A helical phenylalanine in a neighbourhood of methionines distinguishes this site on the target, a bacterial SCP-2 sterol transfer family protein. The binder is a nanobody, and both chains are numbered sequentially as shown. All structures and binding effects described here come from prediction, not measurement.

Target: MAVTCAEIFARMPEQFDAEVAGDWDAKVAYKIEGEGGGNWAMTVSNGSCSVAQGEVDDATATIITDCETWVGIAEGSVEPTTAFMTGKIRIEGNMADVMKAQKVIKRADA

Starting nanobody: DVQLQESGGGLVQAGGSLRLSCAASGSLDDFLIVGWWRQAPGKEREFVARIILGDTTELADSVKGRFTISIDSAENTLALQMNRLKPEDTAVYYCFAKGNGEYWGQGTQVTVSS

Predicted structure:
Amino acid sequence: MAVTCAEIFARMPEQFDAEVAGDWDAKVAYKIEGEGGGNWAMTVSNGSCSVAQGEVDDATATIITDCETWVGIAEGSVEPTTAFMTGKIRIEGNMADVMKAQKVIKRADA
Amino acid sequence: DVQLQESGGGLVQAGGSLRLSCAASGSLDDFLIVGWWRQAPGKEREFVARIILGDTTELADSVKGRFTISIDSAENTLALQMNRLKPEDTAVYYCFAKGNGEYWGQGTQVTVSS
Repeated sequence: MAVTCAEIFARMPEQFDAEVAGDWDAKVAYKIEGEGGGNWAMTVSNGSCSVAQGEVDDATATIITDCETWVGIAEGSVEPTTAFMTGKIRIEGNMADVMKAQKVIKRADA
Repeated sequence: DVQLQESGGGLVQAGGSLRLSCAASGSLDDFLIVGWWRQAPGKEREFVARIILGDTTELADSVKGRFTISIDSAENTLALQMNRLKPEDTAVYYCFAKGNGEYWGQGTQVTVSS
């Protein structure tokens, strides 16, 4: 019944918009704390997107949150800006890459 | 550590206009959200307006149509244009920036007389 964080990350490449990405190349790490969490990395290269589980040492930006928040964003029940403002999402590294990563992955609207 | 400094506050009659400015010691382009909050005496600090960098501008319902928020990247300043001011807009206005850290200015007083 409930969508898991792993399922959300597995679907990310399907939601990737290559036109928005253009020639942007980056690796963005995701650290999902708590139950159902883990580490994932999104790699965007040559107009393609892949997502792998695991820690990486070459990401330019890291997004830190918990599974409940991440699922809520994906399902449209949590606003990303609100989550960021209240500390439910923390960001380290390159802010431009975080902003671009958000734009190249389309959320499912409710 | 980023320092934010507001200016442009003061006394104005109802219906008047003021323009607040916020200078930052670091680049405002390094933040995801920049904006303005205000706090009236005896009330909690409340949201006024913000820019989500590279995305959208949001305003509180109470100021839509009257206030405009903008960034001058060349001057590295955040501005709030306040038109058709009402006594209810009387407050200390705070500049705000959030990225990896969260930073607030010291505030500037805006007083709108009836």

Each variant mutates the working design, the best nanobody so far. Initially this is the starting sequence, which has no reliably modelled position on the target.

## Variant 1

Relative to the working design, L53→V in CDR2 with F96→S and K98→I in CDR3 weakens the predicted association. The mutations shorten an aliphatic side chain and remove an aromatic ring and a positive charge. Neither design docks reliably, so contacts cannot explain the decline.

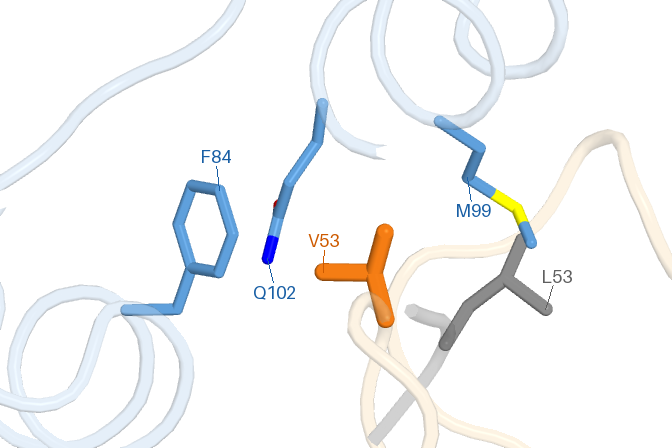
L53→V near target F84, M99 and Q102, with the earlier binder overlaid on the new pose (old side chain gray, new orange, target blue). These views use one predicted model apiece and draw its polar contacts as dashes; the text counts only contacts that most of the models share.

## Variant 2

R50→G in CDR2 with G99→R and N100→F in CDR3 is likely a setback. One arginine disappears while CDR3 gains another, along with a ring. The binding mode remains uncertain, leaving the cause open.

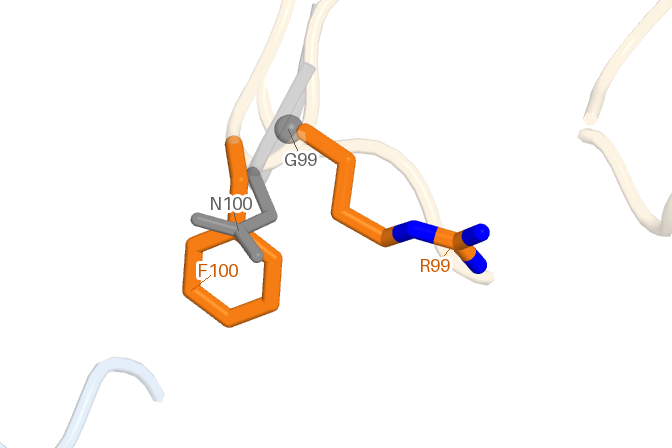
N100→F and G99→R, with the earlier binder overlaid on the new pose and no target residue near enough to draw.

## Variant 3

With D30→T in CDR1 plus G99→S and N100→D, the nanobody is modelled as roughly equivalent to the working design. These small polar replacements move a negative charge from CDR1 to CDR3 without establishing an interface, and they are not kept.

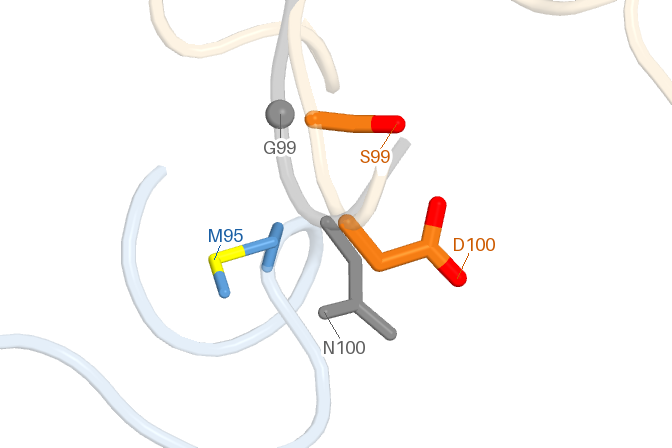
N100→D and G99→S near target M95, with the earlier binder overlaid on the new pose.

## Variant 4

With L32→F and I33→M in CDR1 plus K98→L, the predicted grip loosens. All three new side chains are hydrophobic, yet no dependable pose emerges to interpret. The starting sequence remains the working design.

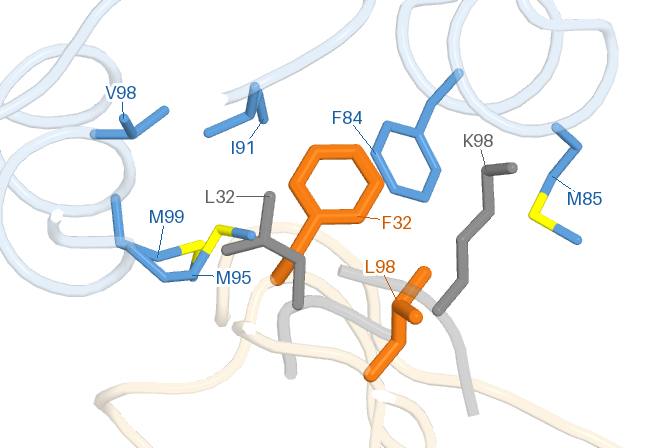
L32→F and K98→L with target F84, M85, I91 and M99.

## Variant 5

Following R50→W, the target is expected to be bound better than by the working design. A credible pose appears, with the CDR2 tryptophan resting against target T81 and M85. Its broad indole ring plausibly suits the methionine and the threonine's methyl group better than a flexible, charged arginine does. W50 is carried forward.

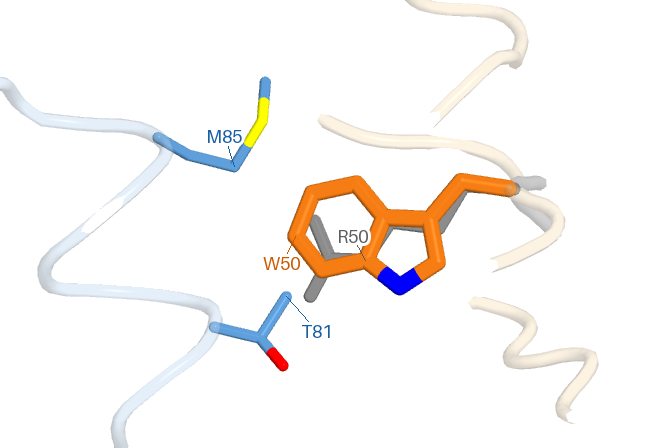
R50→W with target T81 and M85.

## Variant 6

Combining I33→W, W50→V and G99→W probably impairs binding severely. In the working design, binder I33 lies against target F84 and M85, W50 covers T81 and M85, and binder G99 grazes target F84, I91 and M95. The variant has no reliable pose. Losing the ring at 50 and crowding the other two positions could each contribute.

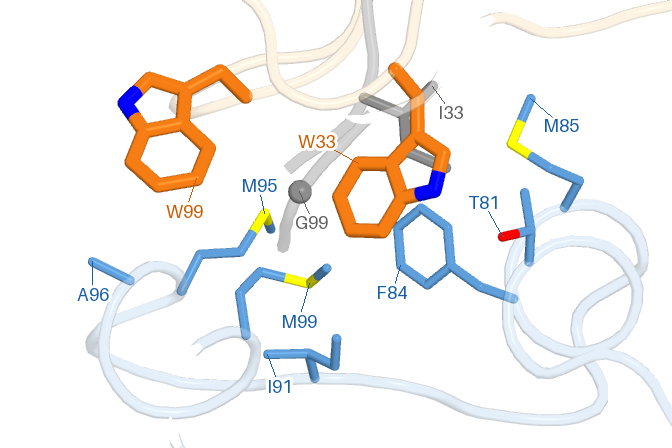
I33→W and G99→W with target F84, M85, I91 and M95.

## Variant 7

Relative to the working design, L32→V weakens the computed association. Binder L32 contacts target F84, I91 and M99, whereas valine keeps F84 and M99 but exchanges I91 for M95. The shorter side chain seems to fill this hydrophobic patch less well, and leucine stays.

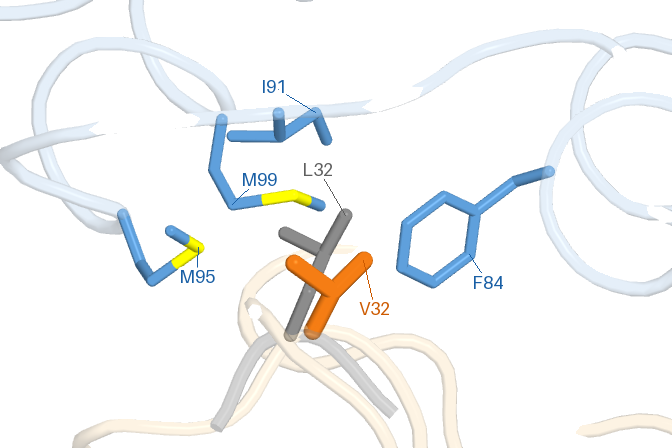
L32→V with target F84, I91, M95 and M99.

## Variant 8

L32→Y with L53→I and G54→D is likely an improvement. Tyrosine preserves the leucine's contacts with target F84, I91 and M99 and adds M95 and V98. In CDR2, L53 only brushes target M99, whereas I53 sits against M95, A96 and M99. Binder G54 scarcely reaches target K103, but D54 forms a salt bridge with it and also meets M99.

Broader nonpolar coverage and a complementary charge could both help, though their shares cannot be separated. All three mutations enter the working design.

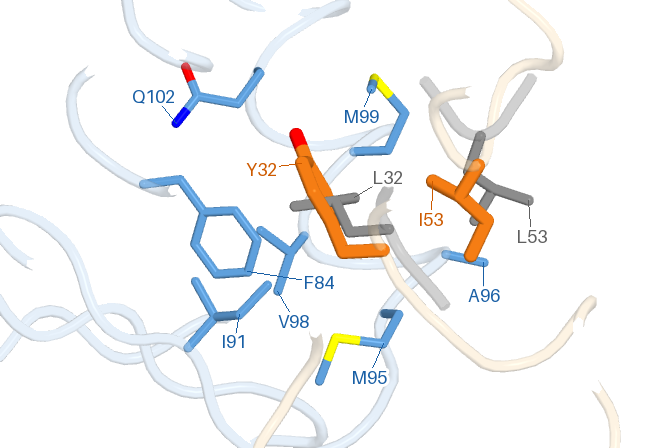
L32→Y and L53→I with target F84, I91, M95, A96, V98 and M99.

## Variant 9

The L28→F, N100→S variant behaves in the model as an improved binder. Neither residue at CDR1 position 28 touches the target consistently. Binder S100 maintains the asparagine's contact with target E92 but loses its hydrogen bond to the G93 backbone, so these contacts do not explain the gain. Both mutations are retained, and in this new working design binder Y32 also hydrogen-bonds to target Q102.

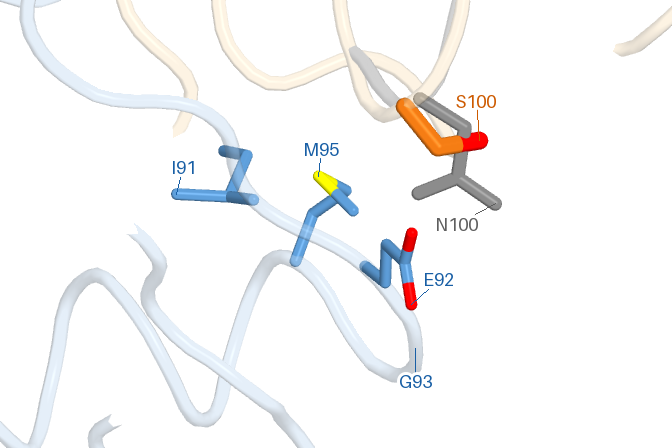
N100→S with target I91, E92, G93 and M95.

## Variant 10

With Y32→F, I33→G and G99→R, the predicted grip loosens sharply, and the pose becomes unreliable. The mutations remove the hydroxyl that can bond to target Q102, delete the side chain against F84 and M85, and put a long, charged residue beside nonpolar F84, I91 and M95. Any of these could be costly.

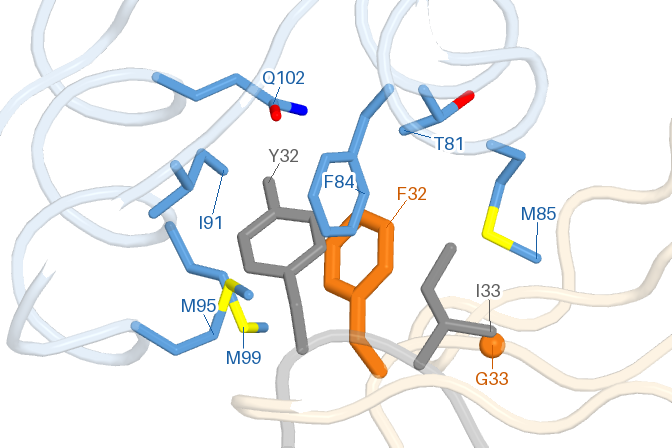
Y32→F and I33→G with target F84, M85, M99 and Q102.

## Variant 11

Following Y32→N, D54→E and S100→N, the target is expected to be bound far worse. No credible pose survives. Asparagine probably cannot replace the tyrosine ring across the hydrophobic patch. Glutamate preserves the charge that pairs with target K103 but lengthens its reach, and position 100 reverts beside target E92, so blame cannot be assigned.

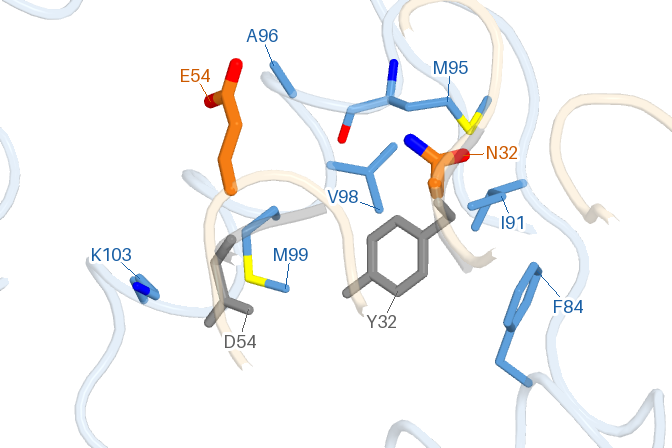
Y32→N and D54→E with target F84, M95, M99 and K103, the variant overlaid on the earlier pose.

## Variant 12

K98→D with S100→R probably impairs binding greatly, and docking becomes uncertain. Binder K98 lies along target F84 and M85 and hydrogen-bonds to the F84 backbone. A short, negative aspartate is unlikely to reproduce either role. Arginine might in principle pair with target E92, which S100 contacts, but its own effect is unresolved.

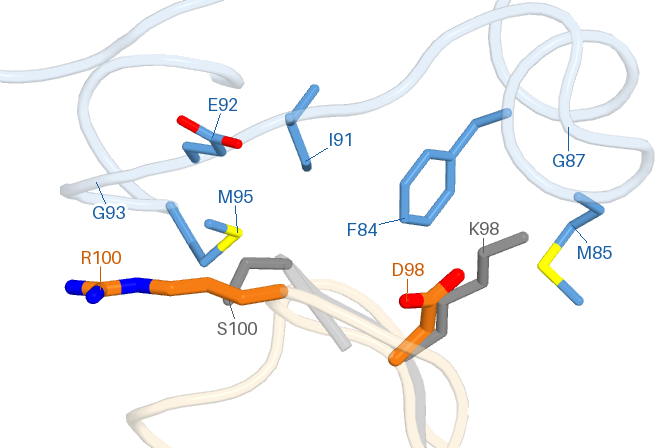
K98→D and S100→R with target F84, M85 and E92, the variant overlaid on the earlier pose.

## Variant 13

Relative to the working design, Y32→F with I33→W weakens the predicted association substantially. The nanobody no longer settles into a trustworthy pose. Phenylalanine cannot hydrogen-bond to target Q102, and tryptophan may be too bulky where isoleucine fits against target F84 and M85.

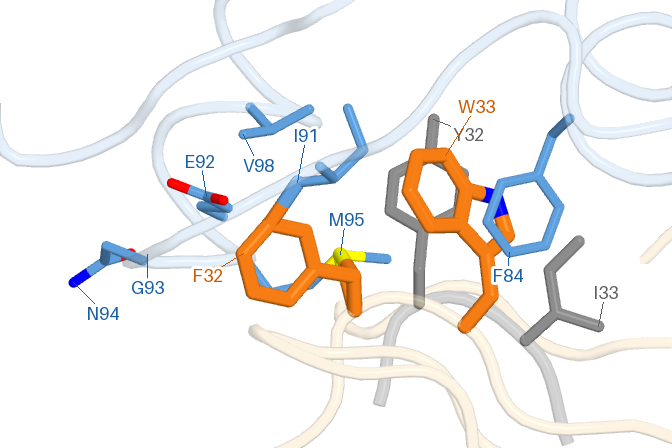
Y32→F and I33→W with target F84, I91, M95 and V98.

## Variant 14

Y32→F with G99→T is likely a major setback. Binder I33 is intact this time, yet the pose is again unreliable. The lost bond to target Q102 is one possible cause. Another is the branched side chain introduced where glycine just touches target F84, I91 and M95.

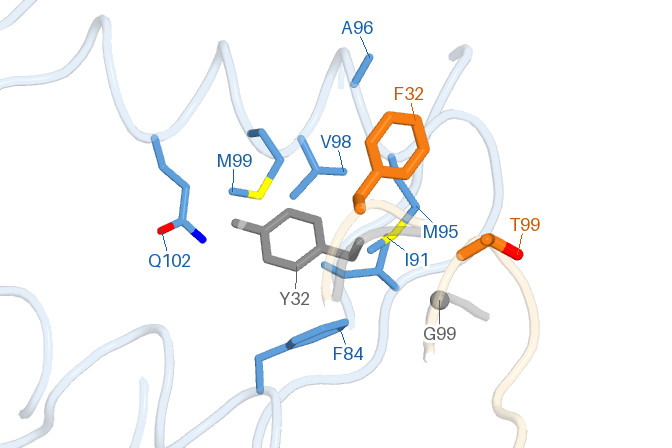
Y32→F and G99→T with target F84, I91, M95 and Q102.

## Variant 15

The Y32→V variant is modelled as a badly compromised binder. Valine still meets target F84, I91, M95 and M99 but loses V98 and the hydrogen bond to Q102. CDR2 contacts also change: binder I53 leaves target M95, A96 and M99, while I52 gains T81 and D54 gains a backbone hydrogen bond with K103.

This single mutation shows that the predicted interface depends on the tyrosine, perhaps both for its own reach and for keeping CDR2 seated.

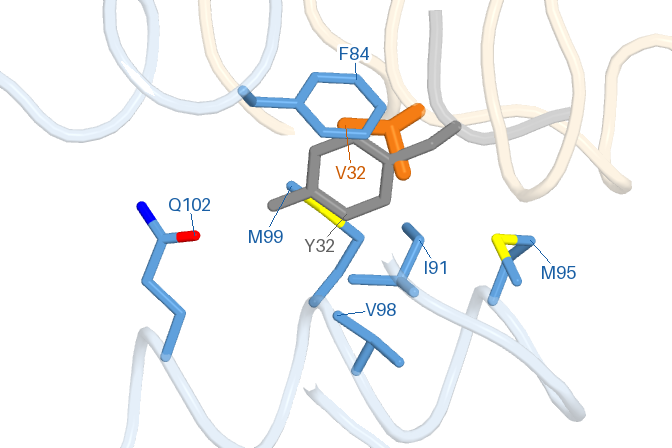
Y32→V with target F84, I91, M95, V98, M99 and Q102.

## Variant 16

With I33→D and I52→V, the computed grip loosens drastically and no dependable pose remains. Aspartate brings a charge to a position that faces nonpolar target F84 and M85. Binder I52 only skims target T81 and M99, so its shortening looks the milder change, although it is not tested separately.

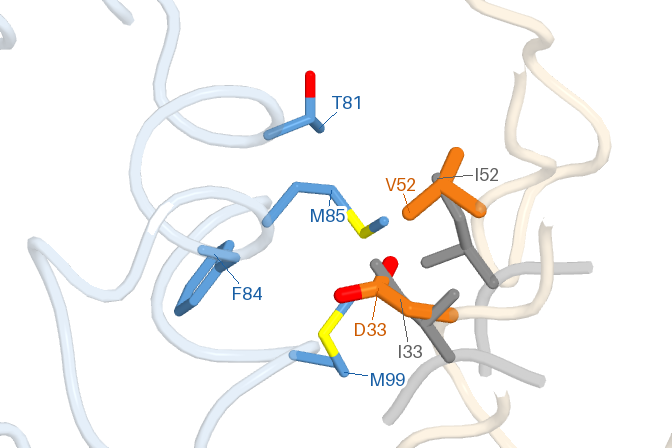
I33→D and I52→V with target T81, F84, M85 and M99.

## Variant 17

Following F31→Y, Y32→R and S100→N, the target is expected to be bound much worse, with no reliable pose. Binder F31 makes only glancing contact with target M95, and S100 rests against E92. Arginine at 32 is the likeliest culprit because it replaces the ring on the hydrophobic patch with a charge, but the other mutations may contribute.

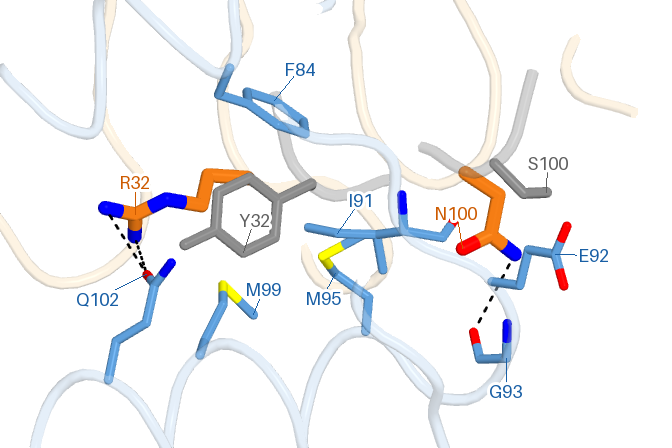
Y32→R and S100→N with target F84, E92, M95, M99 and Q102.

## Variant 18

G99→V probably impairs binding severely, and by itself makes the pose unreliable. Binder G99 only grazes target F84, I91 and M95, yet even a hydrophobic replacement fares poorly. There may be little room here, or the loop may need glycine's backbone freedom. Either would fit the declines in variants carrying tryptophan, arginine or threonine. Serine's neutral result came before any pose was established and says little about this interface.

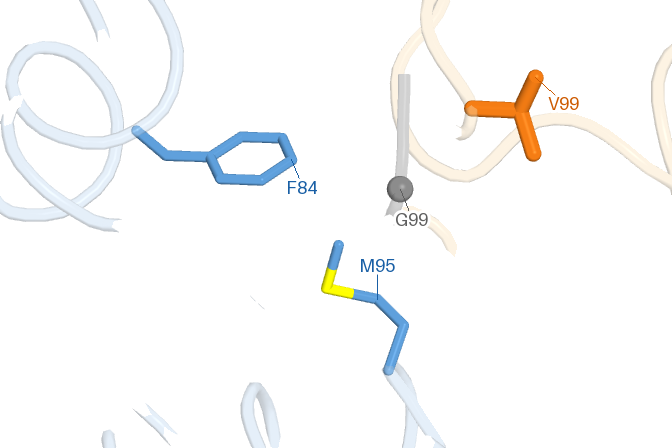
G99→V with target F84 and M95.

## What the predictions favor

The best design is variant 9, which carries L28→F, L32→Y, R50→W, L53→I, G54→D and N100→S. It is predicted to bind far better than the starting nanobody, through a confidently modelled interface.

Final nanobody: DVQLQESGGGLVQAGGSLRLSCAASGSFDDFYIVGWWRQAPGKEREFVAWIIIDDTTELADSVKGRFTISIDSAENTLALQMNRLKPEDTAVYYCFAKGSGEYWGQGTQVTVSS

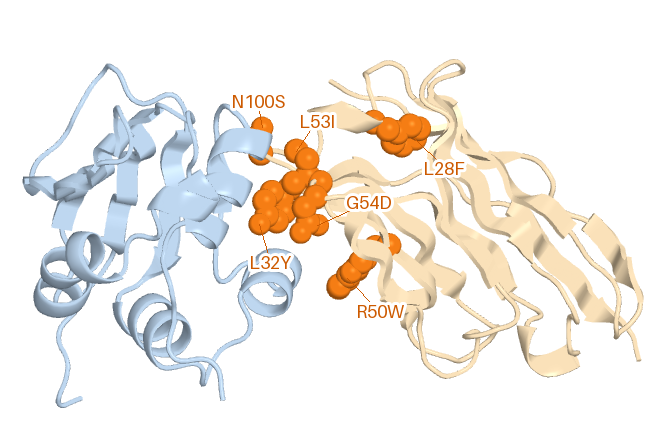
The final complex, with the target pale blue, the binder pale orange and side chains that differ from the start as orange spheres.

The predictions favor broad nonpolar coverage of the target's helical surface, supported by a few polar contacts. Single mutations give the clearest evidence for tryptophan at binder position 50, against target T81 and M85, and for tyrosine at 32, spanning target F84, I91, M95, V98 and M99 and bonding to Q102. They also favor glycine at binder position 99.

The other preferences rest on contacts and combined mutations. Binder I33 and F96 supply nonpolar packing around target M85, and binder I53 covers target M95, A96 and M99. An aspartate at binder position 54 complements target K103, a lysine at 98 reaches the target F84 backbone, and a small serine at 100 sits beside target E92.

The predictions argue against shrinking binder position 32 or adding bulk at 99. More tentatively, they disfavor charge at 32 or 33, removing or greatly enlarging the side chain at 33, and reversing the charge at 98.